Scientist: The target is a polyketide cyclase from Corynebacterium. Its site combines strands, loops and a helix, and the binder is a nanobody.

Target sequence: MSPSSAPPPDQKIYEIARDLPRLPAWASGLASGTLSLIDANSLHLESPMGLVHTEFTPINTYGILDHVVTLPDGTKVLNPFRVIPHDTGSELIFTVRPNENFEEDCQAVAADLERLVALAEK

Starting binder: EVQLVESGGGLVQPGGSLTLSCAASGFNFSSSDMAWYRQAPGKKRELVAGITDDGKTRYMDSVKGRFTISRDNAKNSVYLQMNSLRAEDTAVYYCAAMRNKRFFRLYWGQGTLVTVSS

Predicted complex (target, then binder):
């Protein structure tokens, strides 16, 4: 009987986060009906200012979840997001850029990442 | 904590009018884009009307000329005036906020039910 093995915590977290249809399960700003999957790496979101396109880095083994958001006016925003091994667990790094709502955005991201980890621990 | 609290929903006859209100707190309202979405049973949530922080508006085609979105930054509130209501406008209406163009994320209220029926 082979020993049971499970992905390392970082690998499992990556798999859940990169499964784009599952975003509404942990990313609190998304309702399942507001996003449309376009292909394996990209989706559209309906926003107050129009259609928003989000493109993720292709699936990879480096824990890279960086994605570029294209706003309706054509503006592109990179959101760095990484999952890396740390000791016996994982470190999740999401870069929140300075802005008028920085503290609230940081709190929202932290809450989302907690939900993501909770899904991975099930 | 971001809070969006909708009110003003109810039962109305076709051709009637309702005003929905959304009171916002816990964030910088005046720098945020606001919107109303709706979701009918079994349907996708859809954008009804949006208003930018500087007052530009947009509407879904089926509500143009009938619905008006507005905001009052002094009261941290956004409104949806709904006129000439039709049965197909029946849905739960959600207030939403988009606070940062660089970090796309919608914040949602709990919704208020609008029923258009005889």
């Amino acid at each position: 009987m082979s020993p049971s093995s499970a992905p390392p915590p970082d690998q499992k977290i990556y798999e859940i986060a990169r499964d784009l249809p599952r975003l509404p399960a942990w990313a609190s700003g998304l309702a399942s009906g507001t996003l449309s999957l376009i292909d394996a790496n990209s989706l559209h979101l309906e926003s107050p200012m129009g259609l928003v396109h989000t493109e993720f880095t292709p699936i990879n083994t480096y824990g890279i979840l960086d994605h570029v958001v294209t706003l309706p006016d054509g503006t592109k925003v990179l959101n760095p997001f990484r999952v890396i091994p740390h000791d016996t667990g994982s470190e999740l790094i999401f870069t929140v850029r300075p802005n008028e709502n920085f503290e609230e955005d940081c709190q929202a991201v932290a809450a989302d990442l907690e939900r993501l980890v909770a899904l991975a621990e099930k | 904590e971001v809070q969006l609290v909708e009110s003003g929903g109810g039962l109305v006859q076709p051709g009637g009018s309702l005003t929905l209100s959304c009171a916002a707190s816990g964030f910088n309202f005046s720098s945020s884009d606001m919107a109303w979405y709706r979701q009918a049973p079994g349907k996708k949530r859809e954008l009804v009307a949006g208003i930018t922080d500087d007052g530009k508006t947009r509407y879904m085609d089926s509500v143009k000329g009938r619905f008006t979105i507005s905001r009052d930054n002094a009261k941290n509130s956004v409104y949806l005036q709904m006129n000439s209501l039709r049965a197909e406008d029946t849905a739960v209406y959600y207030c939403a906020a988009m606070r940062n163009k660089r970090f796309f994320r919608l914040y949602w209220g709990q919704g208020t039910l609008v029923t258009v029926s005889s």

How do they meet?

Colleague: The binder's CDR3 loop reaches across the site, while its other loops and framework gather mainly around target residues 46 to 50. Numbering is sequential along each chain, not an antibody scheme. All structures and binding outcomes here are computed, not measured.

Scientist: Take R99Y with K101D, in CDR3. R99 forms a salt bridge with target E104, and K101 grazes target M49 and L71. What is the expected affinity change?

Colleague: None to speak of, so the parent sequence stays. Y99 rests against target N101 and D105, perhaps offsetting the lost bridge and D101's proximity to the similarly charged target E100.

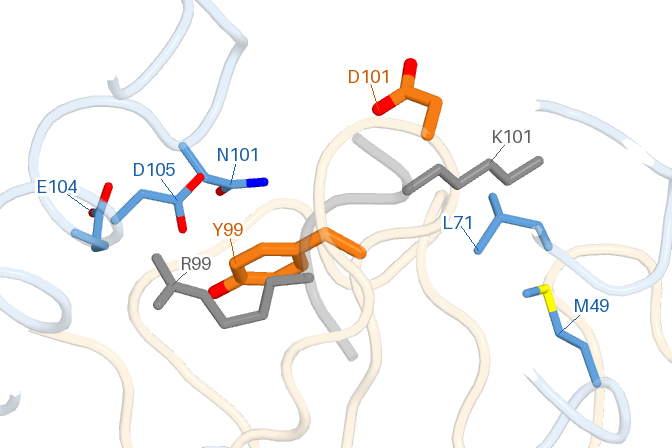
R99Y and K101D near target M49, N101 and E104, with old side chains gray, new ones orange and target residues blue. Each close-up shows one of several predicted models, with close polar atoms joined by dashes; the text goes by what most predictions agree on, which may be fewer bonds.

Scientist: R102 touches target V77 and R97, while R105 hydrogen-bonds to target S28 and pairs with D112. Is predicted binding weaker or stronger with R102L and R105L?

Colleague: Neither, so both are dropped. L102 meets target F94 and L105 meets target D105. New packing may balance the lost polar interactions.

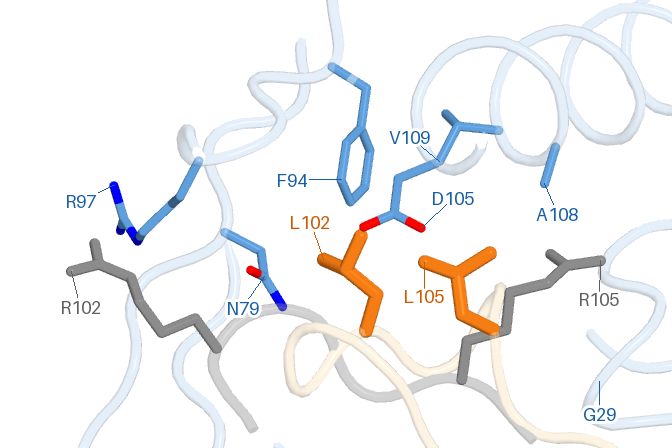
R102L and R105L beside target F94, R97 and D105.

Scientist: S32 in CDR1 has no consistent partner, and binder G50 in CDR2 skims target P48. Is S32V with G50I a predicted improvement?

Colleague: No, it's a large step backward. No reliable bound arrangement emerges, so contacts can't explain it. Possibly the branched side chains disturb the binder's own structure.

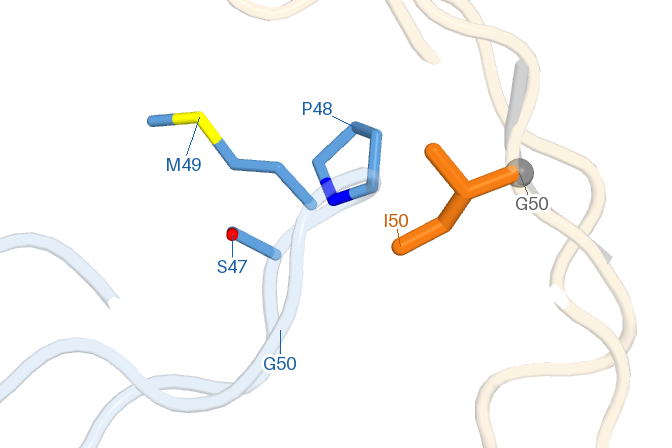
G50I laid onto the parent sequence's pose, near target S47, P48 and M49.

Scientist: I51 in CDR2 makes no lasting contact, and F104 in CDR3 lies against target L45, S47 and V52. How should I51L with F104L affect affinity?

Colleague: An increase is predicted, and this becomes the parent sequence. L104 touches target L45, V52 and V69, while L51 only brushes target P48. Leucine may fit those hydrophobic strand residues better, though neither change is isolated.

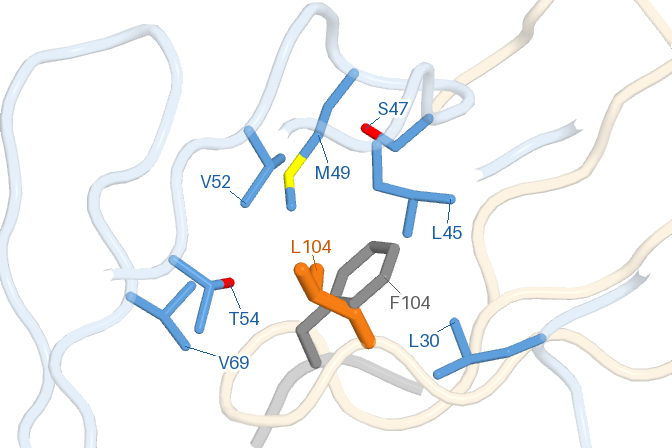
F104L among target L45, V52 and V69.

Scientist: N28 in CDR1 has no stable contact. Weaker or stronger with N28T?

Colleague: Neither, by prediction, and it isn't kept. Threonine finds no regular partner either, which probably explains it.

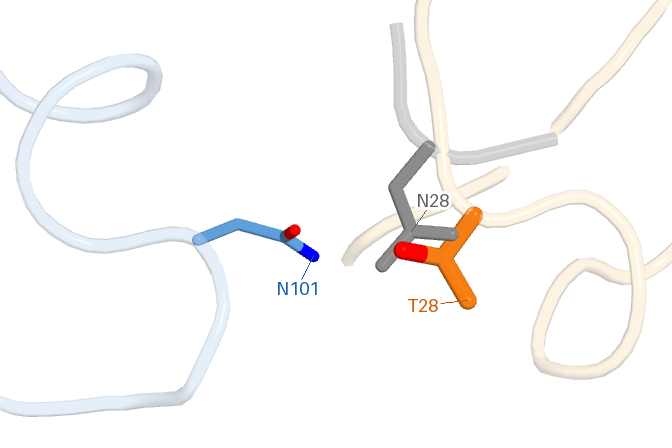
N28T near target N101.

Scientist: T52 in CDR2 touches target M49, and F103 in CDR3 touches target F94, D105 and V109. Does T52V with F103K improve on the parent sequence?

Colleague: No, it's modelled as on par, and is set aside. V52 keeps target M49, and K103 lies along target F94 and V96. Lysine's hydrocarbon stem may partly replace the ring.

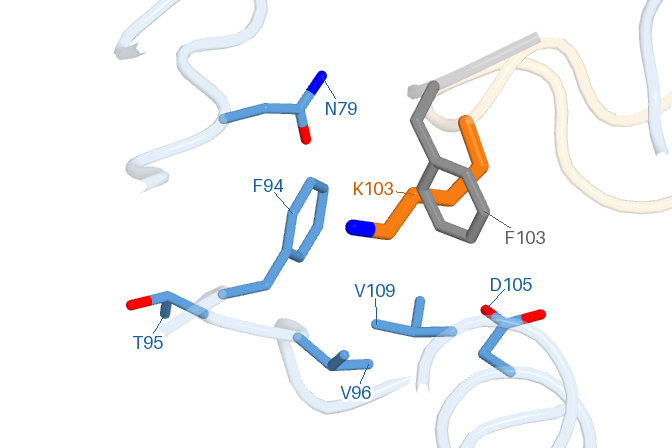
F103K near target F94, V96 and V109.

Scientist: R58 in CDR2 contacts target M49 and G50, and M98 in CDR3 covers target S47 through M49. What affinity change is expected from R58N with M98Q?

Colleague: Essentially none, so the parent sequence stands. N58 hardly reaches that loop, and Q98 retains only target P48, suggesting that some packing there is dispensable.

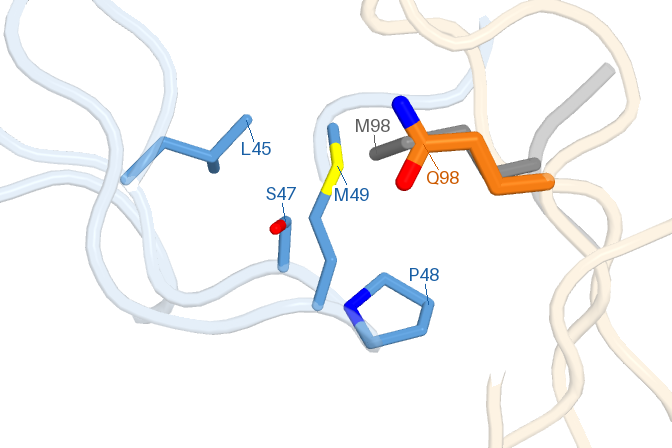
M98Q beside target S47, P48 and M49.

Scientist: R102 sits against target V77 and R97, and F103 against target F94, D105 and V109. Weaker or stronger with R102F and F103Y?

Colleague: Stronger in the prediction, and both carry forward. F102 touches target V77, and its backbone bonds to target N79. Y103 keeps target F94 and V109 and hydrogen-bonds to D112. That bond may help, as may removing a positive charge beside target R97.

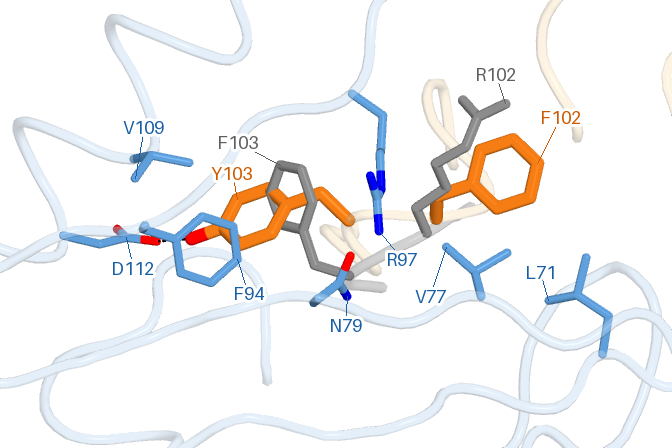
R102F and F103Y among target V77, N79, F94 and D112.

Scientist: N28 now grazes target E100, while R99 bonds to target N101 and pairs with E104. Is N28T with R99L an improvement?

Colleague: No, predicted binding is level, and the pair isn't adopted. T28 touches target E100 and hydrogen-bonds to N101, while L99 leans on target N101 and E104. These contacts may just repay the lost salt bridge.

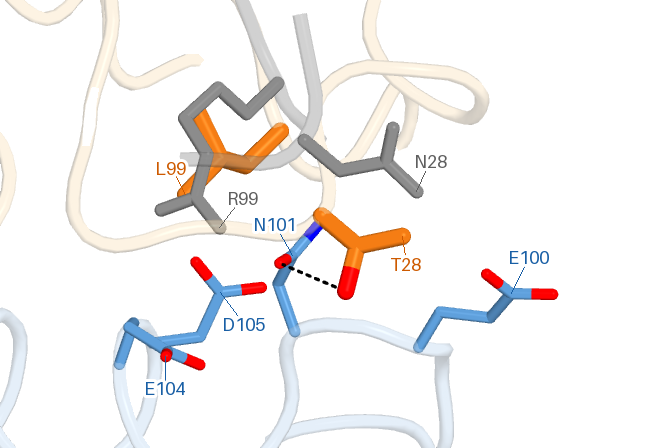
N28T and R99L near target E100, N101 and E104.

Scientist: M34 in CDR1 brushes target P48, and L106 in CDR3 rests on it. What is the expected affinity change for M34F with L106Y?

Colleague: A decrease, so neither stays. F34 remains marginal, while Y106 leaves target P48 for G29, L45 and S47, adding a backbone bond to G29. Either ring might be too bulky, despite the added contacts.

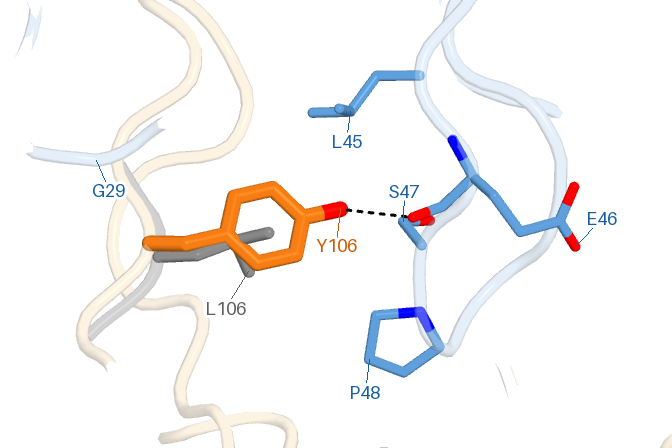
L106Y among target G29, L45, S47 and P48.

Scientist: A35 in CDR1 touches target P48, and L104 touches target L45, V52 and V69. Weaker or stronger with A35M and L104I?

Colleague: Weaker, as modelled. M35 still meets target P48, but I104 trades its partners for target L71, and binder Y37 loses its bond to target E46's backbone. Isoleucine's earlier branching or methionine's bulk could spoil the fit.

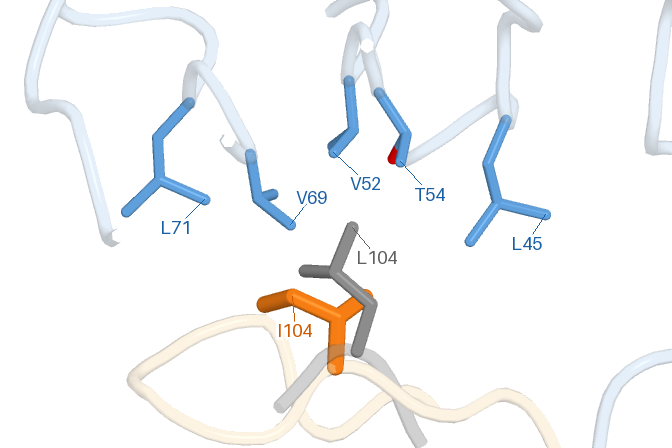
L104I near target L45, V52, V69 and L71.

Scientist: N100 in CDR3 hydrogen-bonds to target D105, and L106 still rests on target P48. Does N100F with L106F improve predicted binding?

Colleague: No, it's a step backward. F100 meets target L71, and F106 meets target G29 and L45. Phenylalanine's side chain cannot hydrogen-bond to D105, a plausible cost, and again a ring at binder position 106 leaves P48.

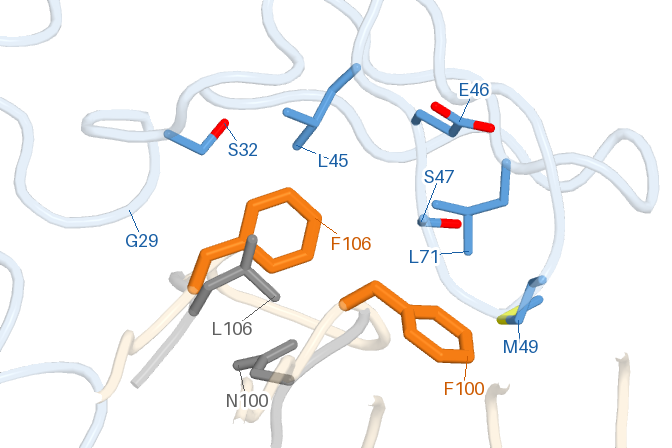
N100F and L106F near target G29, L45 and L71.

Scientist: With N100 bonded to target D105, and F102 contacting target V77 and N79, what is expected of affinity after N100S and F102Y?

Colleague: An increase, giving a new parent sequence. S100 preserves the D105 bond, Y102 spans target V77, R97 and N99, and binder Y103 adds target D105 and A108. A smaller polar residue may let the neighbouring tyrosines settle, but the changes' contributions can't be separated.

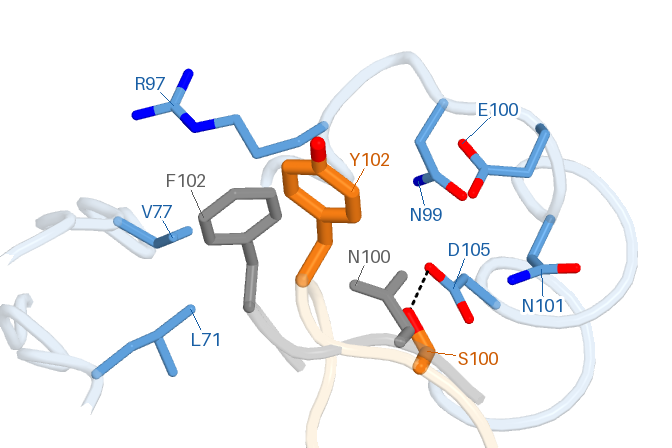
N100S and F102Y among target V77, R97, N99 and D105.

Scientist: Binder G50 skims target P48, and L104 now touches target V52 and L71. Weaker or stronger with G50V and L104M?

Colleague: Predicted weaker, so both are discarded. V50 meets target M49, and M104 meets target L45 and V52. The binder shifts, and its Y37 loses the bond to target E46. As with isoleucine, there may be too little room at binder position 50.

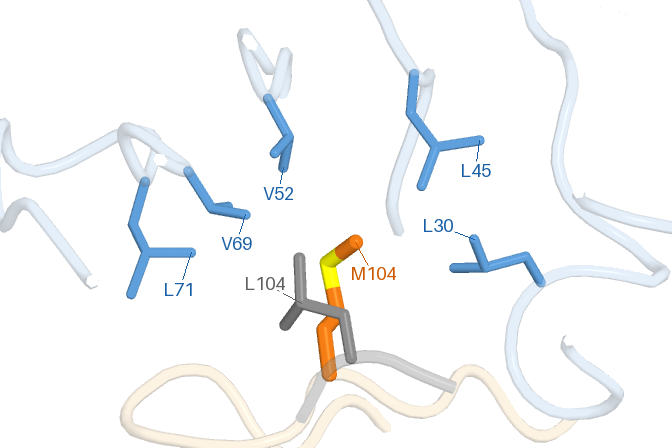
L104M among target L45, V52 and L71.

Scientist: R99 has its salt bridge to target E104 and a backbone bond to target N101. Is R99L alone an improvement?

Colleague: Yes, a predicted improvement, and it is kept. L99 retains the backbone bond and lies against both residues, while binder N28 and S31 gain contact with target E100. Leucine may let CDR1 approach. Its earlier neutral showing came with N28T and a different CDR3, so context appears to matter.

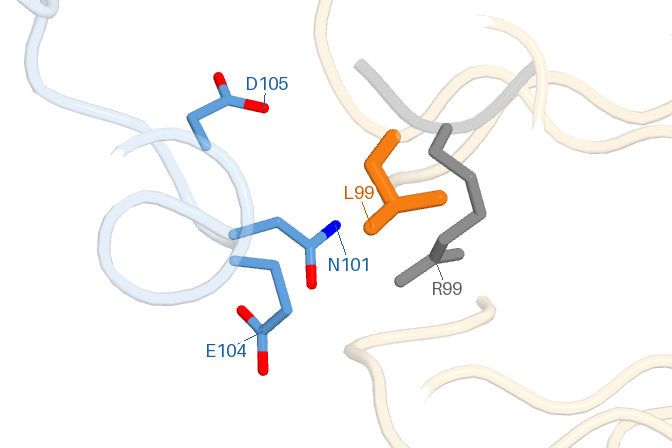
R99L beside target N101, E104 and D105.

Scientist: S100 touches target N99 and hydrogen-bonds to target D105. What is the expected affinity change for S100R?

Colleague: A large decrease, so serine stays. R100 loses that bond and lies against target R97, while binder K101 and Y102 each lose packing. Bulk and like-charge repulsion probably unsettle the loop.

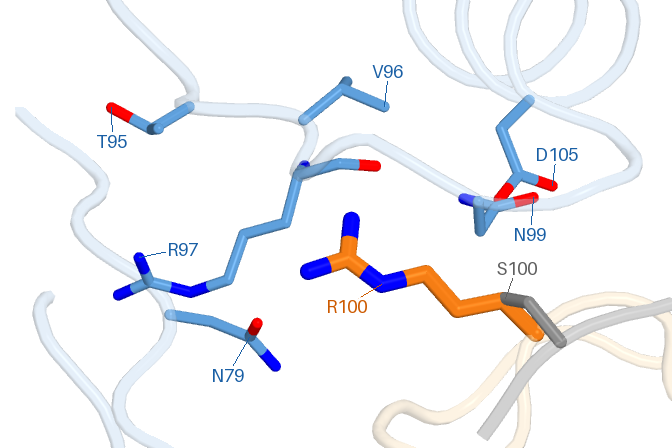
S100R near target R97, N99 and D105.

Scientist: R58 contacts target M49 and G50. R105 bonds to target S28, touches A108 and sits near target R115. Weaker or stronger with R58N and R105K?

Colleague: Stronger, as computed, and both are retained. N58 only grazes the target's P48 loop, and K105 touches target S28. Binder Y103 and L104 gain contacts with target G29, although binder Y37 loses its bond to target E46. CDR3 may seat better with less repulsion from R115, but neither change appears alone.

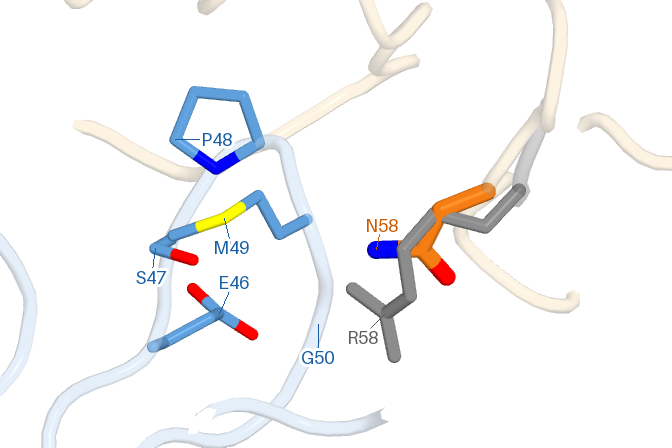
R58N beside target S47, P48, M49 and G50.

Scientist: Which design is best overall?

Colleague: That one, with far better predicted binding than the start and a confidently modelled interface. It carries I51L, R58N, R99L, N100S, R102Y, F103Y, F104L and R105K.

Final sequence: EVQLVESGGGLVQPGGSLTLSCAASGFNFSSSDMAWYRQAPGKKRELVAGLTDDGKTNYMDSVKGRFTISRDNAKNSVYLQMNSLRAEDTAVYYCAAMLSKYYLKLYWGQGTLVTVSS

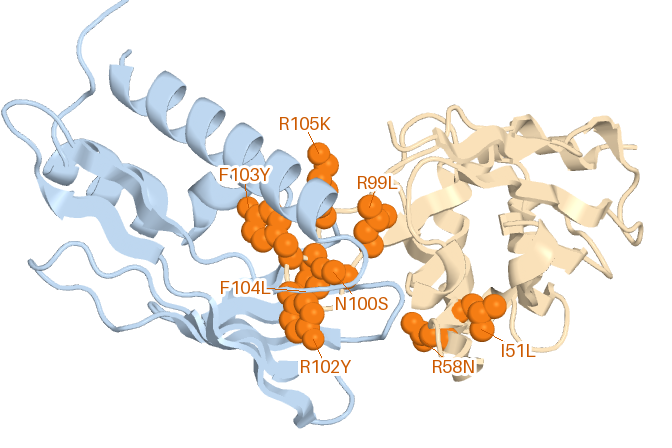
The whole final complex, with the target pale blue, the binder pale orange and side chains that differ from the start as orange spheres.

Scientist: What does this target want from a binder?

Colleague: The predictions favor an interface carried by CDR3. On the binder, that means leucine at 99 against target N101 and E104, and a small hydrogen-bonding residue at 100 for target D105. They favor tyrosine at 102 over target V77 and R97, tyrosine at 103 reaching from target F94 to D112, and leucine at 104 on target L45 and V52. Lysine at 105 suits the edge by target S28, and leucine at 106 stays against target P48.

They argue most directly against arginine at binder position 100. Designs with phenylalanine there, branched residues at 50, rings at 106, or isoleucine or methionine at 104 also fare worse, though each carries a second change that may share the blame.